The binder covered a largely hydrophobic, aromatic patch on a bacterial TIR domain-containing protein. The patch ran along one helix near the start of the target chain and extended onto neighbouring strands, a loop and a second helix.

Target sequence: MARAQVFISYSGHDAFEANLLQYAIETMLAAEGVTAWAYQRDQARSEKDIAAALKQNVRESIATIFLVSPATLEGGAAQWMELAYADAFEVKTFILLHHLEYRELRAREHGVPPLLIASQCNAALEWKNIVGDIRSLVRGVHHP

Starting binder: SRREEKIRYKDAVVAYMEGGEANLEALEEFLAKMEDEDPDFGFFSSPELNELLKEVLKPIIKKAKEEQ

In silico complex, binder last:
């Protein structure tokens, strides 16, 4: 059974934004028992196989939030892997654009996985909508 | 400067989130600037992210005051 965990995928350059989102999710969805996993806070320093740990954390999550910025486009190899894991495990993925318009994302033919381009058009620019969707998802999981 | 001010405010939020002691002076100044003290402030270019930041600052400040 999947935990009520939300995985936050982000570039290290966007850590502040990711940590704000992590805090907001855990605060606003505390009653629903939701936690948010973010590398900077939650990755054990003793971990010897980071890639396997990230893969498992995505697998265990009920949803992934994919924070995409220009930094993602320039060096987001880890984020691309996490997106691929989420897709393979059929984990719901929400996309939050930061300092990047969707048309800029689509205009890039190289360095952007087709999977990201093919993601739902409701790639939310609004974090509040994502929080609401996660609440609905958690309630659906707990009340099948 | 505005750059140094933003770094100071960001550092205060990060330190609290990482389990450090709260710098209430900095946190309260930050929220005040975000709400209406400086119309040119705008920490992020995105209105949605600025709203997120304000919604994170409020409970942080409240909890930090209760812990004092």

The 68-residue binder met this surface with helix 1, helix 3 and the loop preceding helix 3. All structures and binding effects described here were computed, not measured. Each step applied two swaps to the running best, initially the starting binder, so neither swap could be judged alone.

## Step 1: Positions 51 and 52

In p.Glu51Met + p.Leu52Tyr, both on helix 3, Glu51 had grazed target Trp127 and Lys128, while Leu52 had nestled against target Leu20, Leu21 and Trp127. Per the model, the swaps probably lowered affinity sharply. No reliable binding arrangement emerged. Tyrosine may have been too bulky for the leucine's niche, and the pair was dropped.

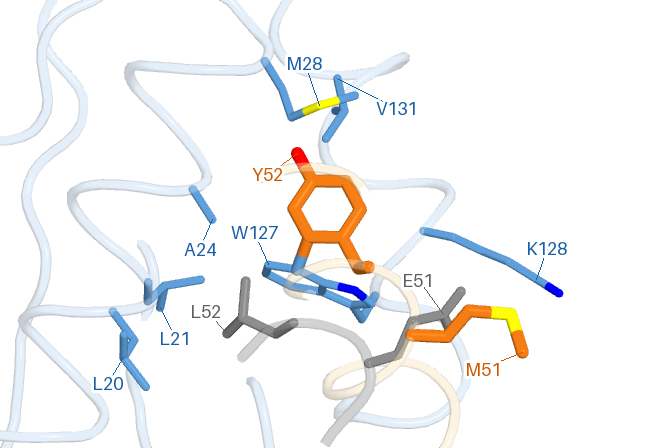
p.Glu51Met + p.Leu52Tyr near target Leu20, Leu21, Trp127 and Lys128, with old side chains gray, new ones orange and target residues blue. The close-ups each come from a single predicted structure, whose polar contacts are dashed; some don't hold up in repeat predictions, and the text doesn't count them.

## Step 2: Positions 10 and 14

The swaps p.Lys10Ser + p.Val14Arg replaced two helix 1 residues that had rested on target Phe16. When binding was modelled, the result was a large loss relative to the running best. The variant could not be placed with confidence. A short polar serine and a charged arginine plausibly made a poor cover for the aromatic ring.

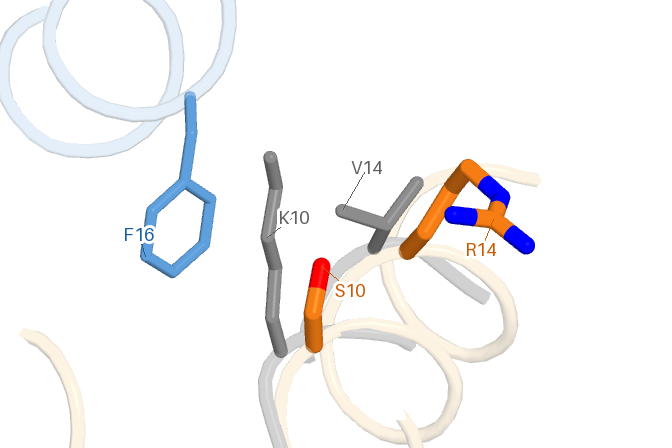
p.Lys10Ser + p.Val14Arg by target Phe16, with the variant laid onto the earlier design's pose.

## Step 3: Positions 18 and 49

Before p.Glu18Asn + p.Leu49Phe, Glu18 on helix 1 had hydrogen-bonded to target Gln40, and Leu49 on helix 3 had leaned on target His98. Predicted binding afterwards was better than that of the running best. Asn18 made no lasting contact, but Phe49 reached target Glu17, Leu67 and Leu96 as well as His98. The larger ring probably filled space that leucine had left open. Both swaps were carried forward.

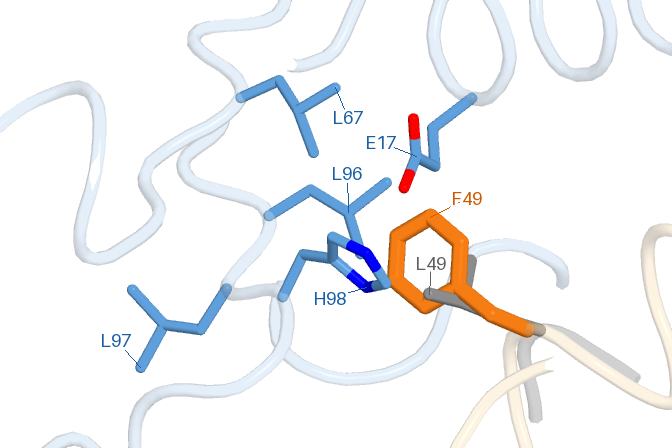
p.Leu49Phe among target Glu17, Leu67, Leu96 and His98.

## Step 4: Positions 44 and 49

With p.Phe44Ala + p.Phe49Leu, two rings were exchanged: loop residue Phe44, which had touched target Phe16, Glu17, Leu20 and His98, and the new Phe49. The computed consequence for complex formation was a loss.

Ala44 made only a backbone hydrogen bond to target His99, and Leu49 fell short of target Leu67. Binder Phe43 picked up target Glu17, Leu20 and His98, perhaps compensating in part. The running best kept both rings.

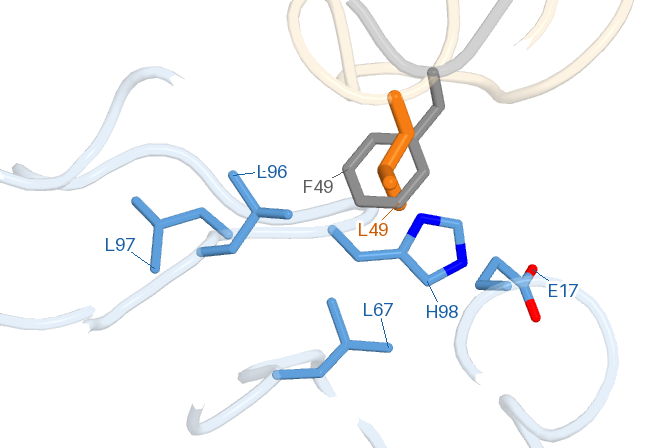
p.Phe49Leu beside target Glu17, Leu67, Leu96 and His98.

## Step 5: Positions 17 and 49

In p.Met17Val + p.Phe49Lys, Met17 on helix 1 had spanned target Asn19, Leu20 and Tyr23, and Phe49 had occupied the pocket by target Leu67 and Leu96. The thing to know is that the pair greatly weakened the predicted interaction.

Val17 reached only target Asn19, and Lys49 lay against target Trp127 instead of the pocket. Burying a charge among leucines is costly, which may explain the move. Neither swap was kept.

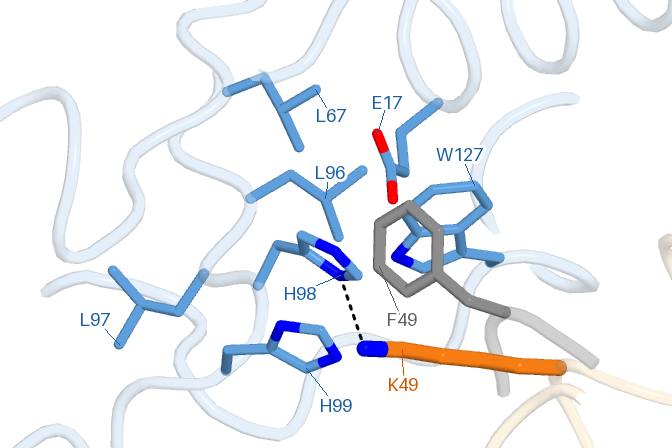
p.Phe49Lys with target Leu67, Leu96, His98 and Trp127.

## Step 6: Positions 10 and 16

The pair p.Lys10Glu + p.Tyr16Asn altered helix 1, where Lys10 had lain on target Phe16 and binder Tyr16 had brushed target Tyr23. Against the running best, modelled binding was far weaker.

Glu10 still touched target Phe16 but put a negative charge near target Glu17, and Asn16 had no steady partner. Repulsion was a likely contributor, making the original lysine the better match for this spot.

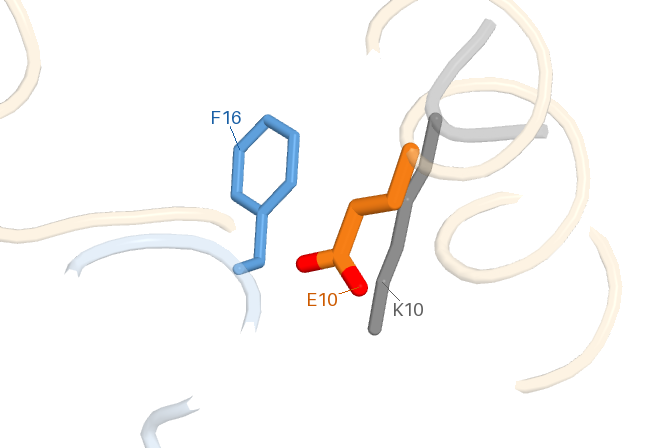
p.Lys10Glu next to target Phe16.

## Step 7: Positions 46 and 63

Before p.Ser46Asp + p.Lys63Arg, loop residue Ser46 had only skimmed target His99, as Lys63 on helix 3 had skimmed target Tyr23. Per the model, the swaps probably boosted affinity.

Asp46 hydrogen-bonded to target His98 and the backbone of His99, while binder Ser45 gained a backbone hydrogen bond to that same His99. Arg63 hydrogen-bonded to target Tyr23. Aspartate is a good acceptor and arginine a far-reaching donor, so either could have secured its end of the interface. This variant became the running best.

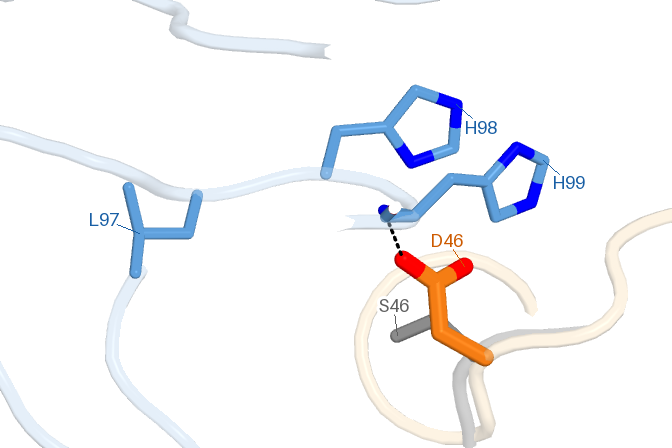
p.Ser46Asp alongside target Leu97, His98 and His99.

## Step 8: Positions 44 and 55

In p.Phe44Leu + p.Glu55Gln, Phe44 had bridged target Phe16, Glu17, Leu20, His98 and His99, and Glu55 on helix 3 had rested on target Trp127. The binding prediction showed a large loss relative to the running best.

Leu44 touched only target Ala124, Gln55 made no stable contact, and the Asp46 hydrogen bonds disappeared. Like alanine earlier, leucine seemed unable to cover the ground of a broad ring. The pair was discarded.

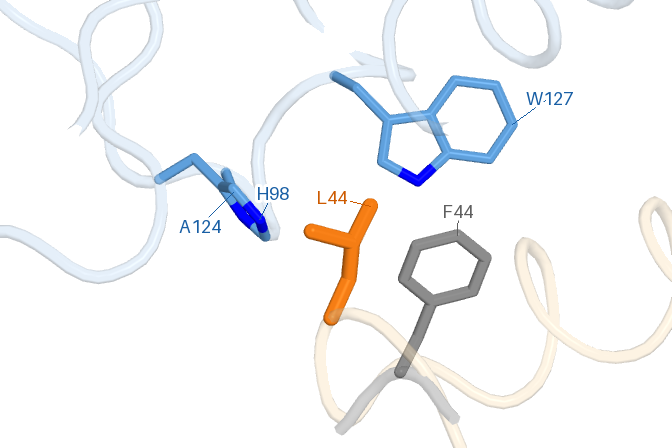
p.Phe44Leu with target His98, Ala124 and Trp127, the old binder laid onto the new pose.

## Step 9: Positions 48 and 51

The swaps p.Glu48Ser + p.Glu51Asp fell on helix 3. Glu48 had touched target Glu126 and Trp127, with a backbone hydrogen bond to the latter, and Glu51 by now formed a salt bridge with target Lys128. Expected binding afterwards was about on par with that of the running best.

Ser48 kept the backbone bond, while Asp51 lost the salt bridge, perhaps cheaply because exposed ion pairs compete with water. The Asp46 hydrogen bonds also vanished, so the contacts did not fully explain the tie. The running best stood.

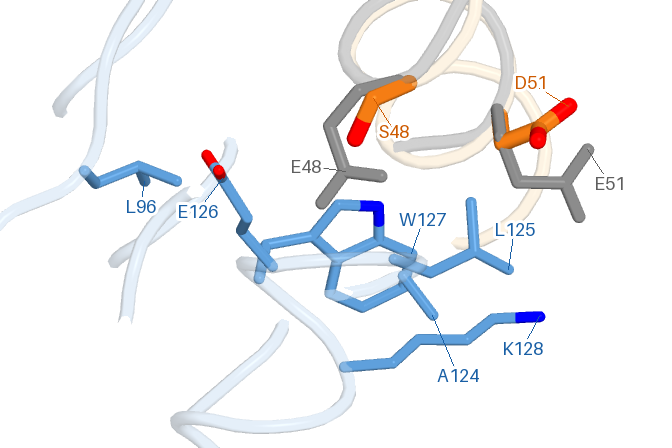
p.Glu48Ser + p.Glu51Asp near target Glu126, Trp127 and Lys128.

## Step 10: Positions 49 and 60

With p.Phe49Leu + p.Ile60Leu, the binder exchanged its pocket-filling ring and a helix 3 isoleucine that had sat on target Tyr23. For complex formation, the predicted consequence was a loss.

Leu60 still met target Tyr23, but Leu49 touched only target His98 and Leu125. The vacated pocket was the likelier cause, echoing step 4, and neither swap was retained.

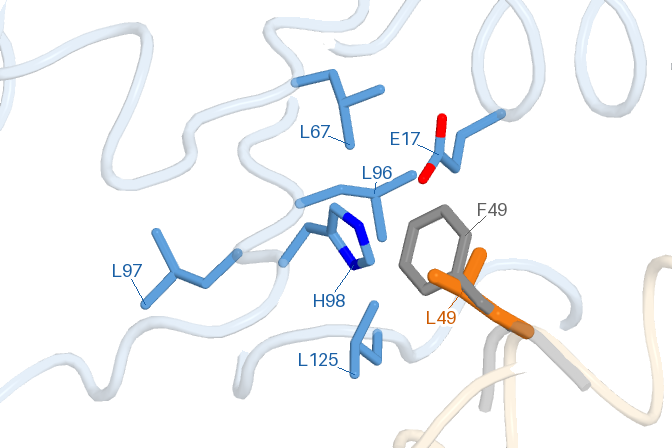
p.Phe49Leu with target Leu67, Leu96, His98 and Leu125.

## Step 11: Positions 17 and 48

Before p.Met17Asn + p.Glu48Phe, Met17 had stretched across target Asn19, Leu20 and Tyr23, and Glu48 had lain by target Glu126 and Trp127. The main point is that the modelled interaction weakened markedly.

Asn17 retained only target Tyr23. Phe48 touched target His98, Ala124 and Trp127, but without the backbone hydrogen bond. Both asparagine and the earlier valine missed target Leu20, suggesting that methionine's length mattered. The pair was set aside.

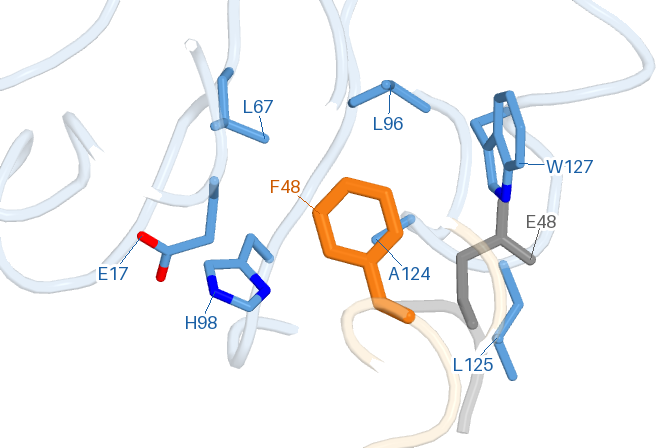
p.Glu48Phe near target His98, Ala124 and Trp127.

## Step 12: Positions 53 and 56

The pair p.Leu53Arg + p.Val56Arg changed the middle of helix 3, where Leu53 had contacted target Leu20, and Val56 target Leu20, Tyr23 and Ala24. Compared with the running best, computed binding was much weaker.

The binder adopted a different pose, with Arg53 on target Phe16 and Leu20, and Arg56 on target Leu20 and Tyr23. Two long, charged side chains probably could not fit the original close, nonpolar seam.

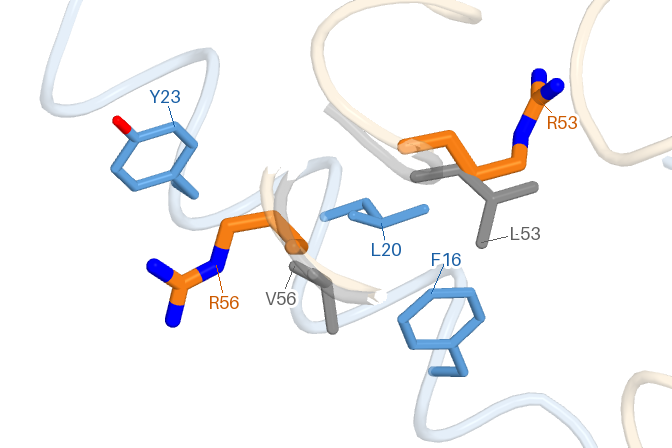
p.Leu53Arg + p.Val56Arg by target Phe16, Leu20 and Tyr23, with the old binder laid onto the new pose.

## Step 13: Positions 48 and 49

In p.Glu48Gln + p.Phe49Leu, Glu48 had adjoined target Glu126 and Trp127, and Phe49 had reached target Glu17, Leu67, Leu96 and His98. Per the model, affinity probably fell steeply.

Gln48 preserved the backbone bond to target Trp127, but Leu49 kept only target His98, and binder Phe44 and Asp46 lost contacts with that histidine. An underfilled pocket may have loosened the adjacent loop, though why this loss exceeded those in steps 4 and 10 was unclear.

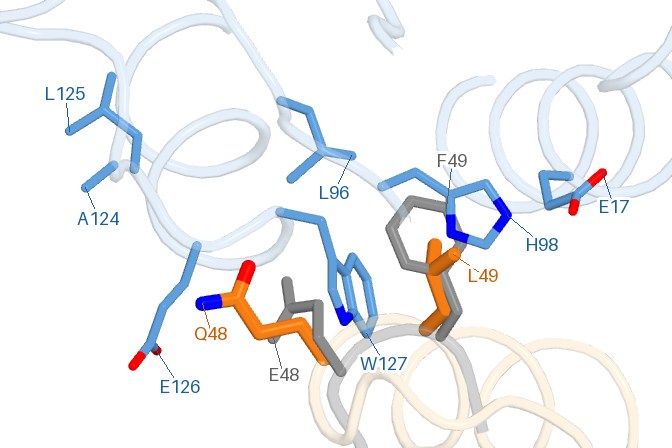
p.Glu48Gln + p.Phe49Leu with target Leu96, His98, Glu126 and Trp127.

## Step 14: Positions 46 and 60

The swaps p.Asp46Tyr + p.Ile60Arg replaced the loop's hydrogen-bonding partner for target His98 and His99 and a helix 3 contact with target Tyr23. The binding calculation returned a large loss relative to the running best.

No trustworthy pose was found. Tyrosine may have crowded a spot that accepted small serine or aspartate, or arginine may have disturbed nonpolar packing. Neither went forward.

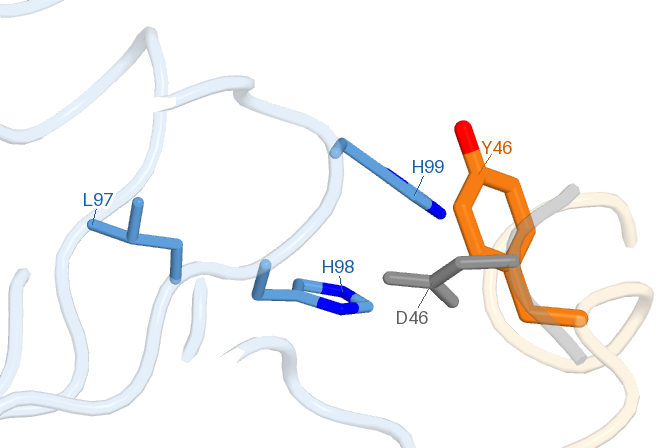
p.Asp46Tyr beside target Leu97, His98 and His99.

## Step 15: Positions 49 and 59

Before p.Phe49Gln + p.Pro59Phe, Phe49 had filled its pocket and Pro59 on helix 3 had touched target Thr27. Predicted binding afterwards was far worse than that of the running best.

Gln49 turned to target Trp127 and hydrogen-bonded to the backbone of target Ala124, while Phe59 met target Tyr23. Several loop hydrogen bonds were lost. Like lysine, glutamine appeared too polar for the pocket, and the running best was unchanged.

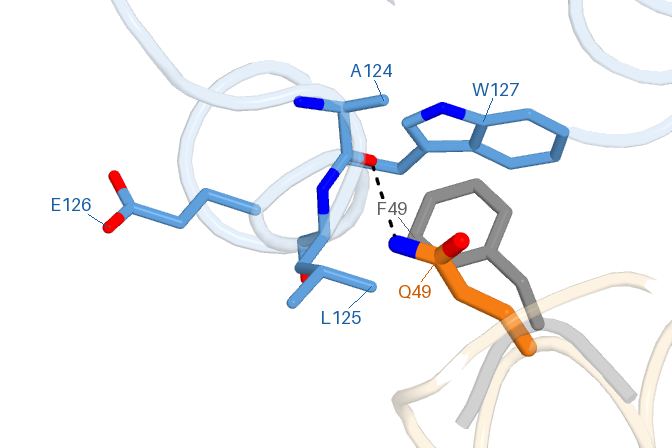
p.Phe49Gln near target Ala124 and Trp127, with the old binder laid onto the new pose.

## Step 16: Positions 52 and 53

The pair p.Leu52Ala + p.Leu53Ala shortened two helix 3 leucines. Both had pressed on target Leu20, and Leu52 also on target Leu21 and Trp127. The modelled consequence for complex formation was a large loss.

The pose shifted, leaving Ala52 on target Tyr23 and Ala53 on target Leu20. A new salt bridge from binder Lys10 to target Glu17 apparently could not make up for the missing hydrophobic bulk, and the leucines stayed.

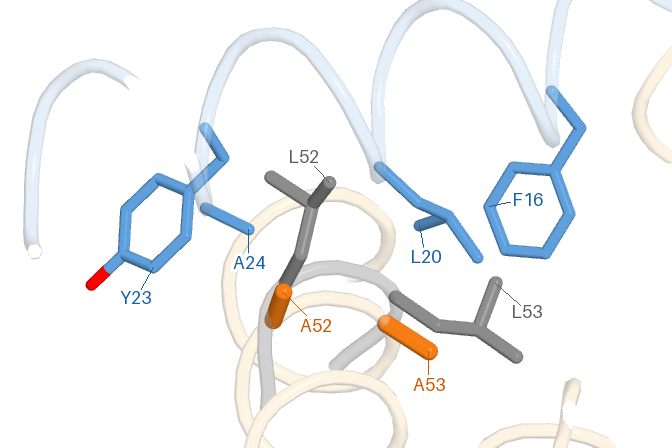
p.Leu52Ala + p.Leu53Ala by target Leu20, Tyr23 and Ala24, with the old binder laid onto the new pose.

## Step 17: Positions 10 and 56

In p.Lys10Leu + p.Val56Trp, Lys10 had flanked target Phe16, and Val56 had fitted against target Leu20, Tyr23 and Ala24. The thing to know is that the predicted interaction weakened severely.

The model settled on no dependable arrangement. Tryptophan, like arginine, was probably too large for the valine's place, although losing Lys10 may also have mattered.

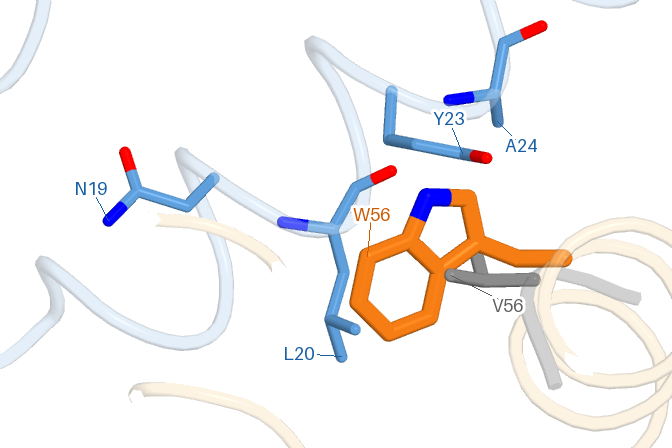
p.Val56Trp near target Leu20, Tyr23 and Ala24, with the variant laid onto the earlier design's pose.

## The final design

The overall best came from step 7 and carried p.Glu18Asn + p.Ser46Asp + p.Leu49Phe + p.Lys63Arg. It was predicted to bind far better than the starting binder, with a confidently modelled interface.

Final binder: SRREEKIRYKDAVVAYMNGGEANLEALEEFLAKMEDEDPDFGFFSDPEFNELLKEVLKPIIKRAKEEQ

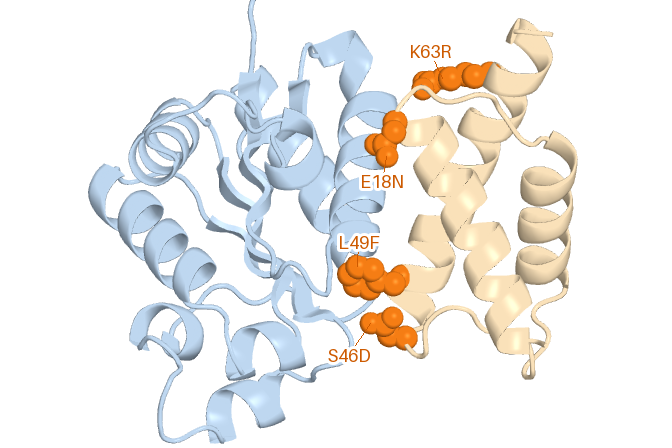
The whole final complex, with the target pale blue, the binder pale orange and side chains that differ from the start as orange spheres.

## What this target wants

The predictions favored a closely fitted hydrophobic core, with the caution that every swap came with a partner. Binder position 49 did best as phenylalanine, reaching target Leu67, Leu96 and His98. Phe44 linked target Phe16 and Leu20 to the two histidines. Around target Leu20, the preferred set was a long, nonpolar Met17, leucines at 52 and 53, and a compact Val56. Binder Lys10, Val13, Val14 and Phe43 covered target Phe16.

At the edges, the predictions favored hydrogen-bonding partners: Asp46 for target His98 and His99 together with Arg63 for target Tyr23. Smaller polar residues at binder positions 48 and 51 were tolerated as a pair.

The changes to avoid, by these predictions, were smaller or polar residues at binder positions 17, 44 and 49, bulky or charged ones in the seam at 52, 53 and 56, trimming the paired leucines to alanine, and replacing Lys10, particularly with an acid near target Glu17.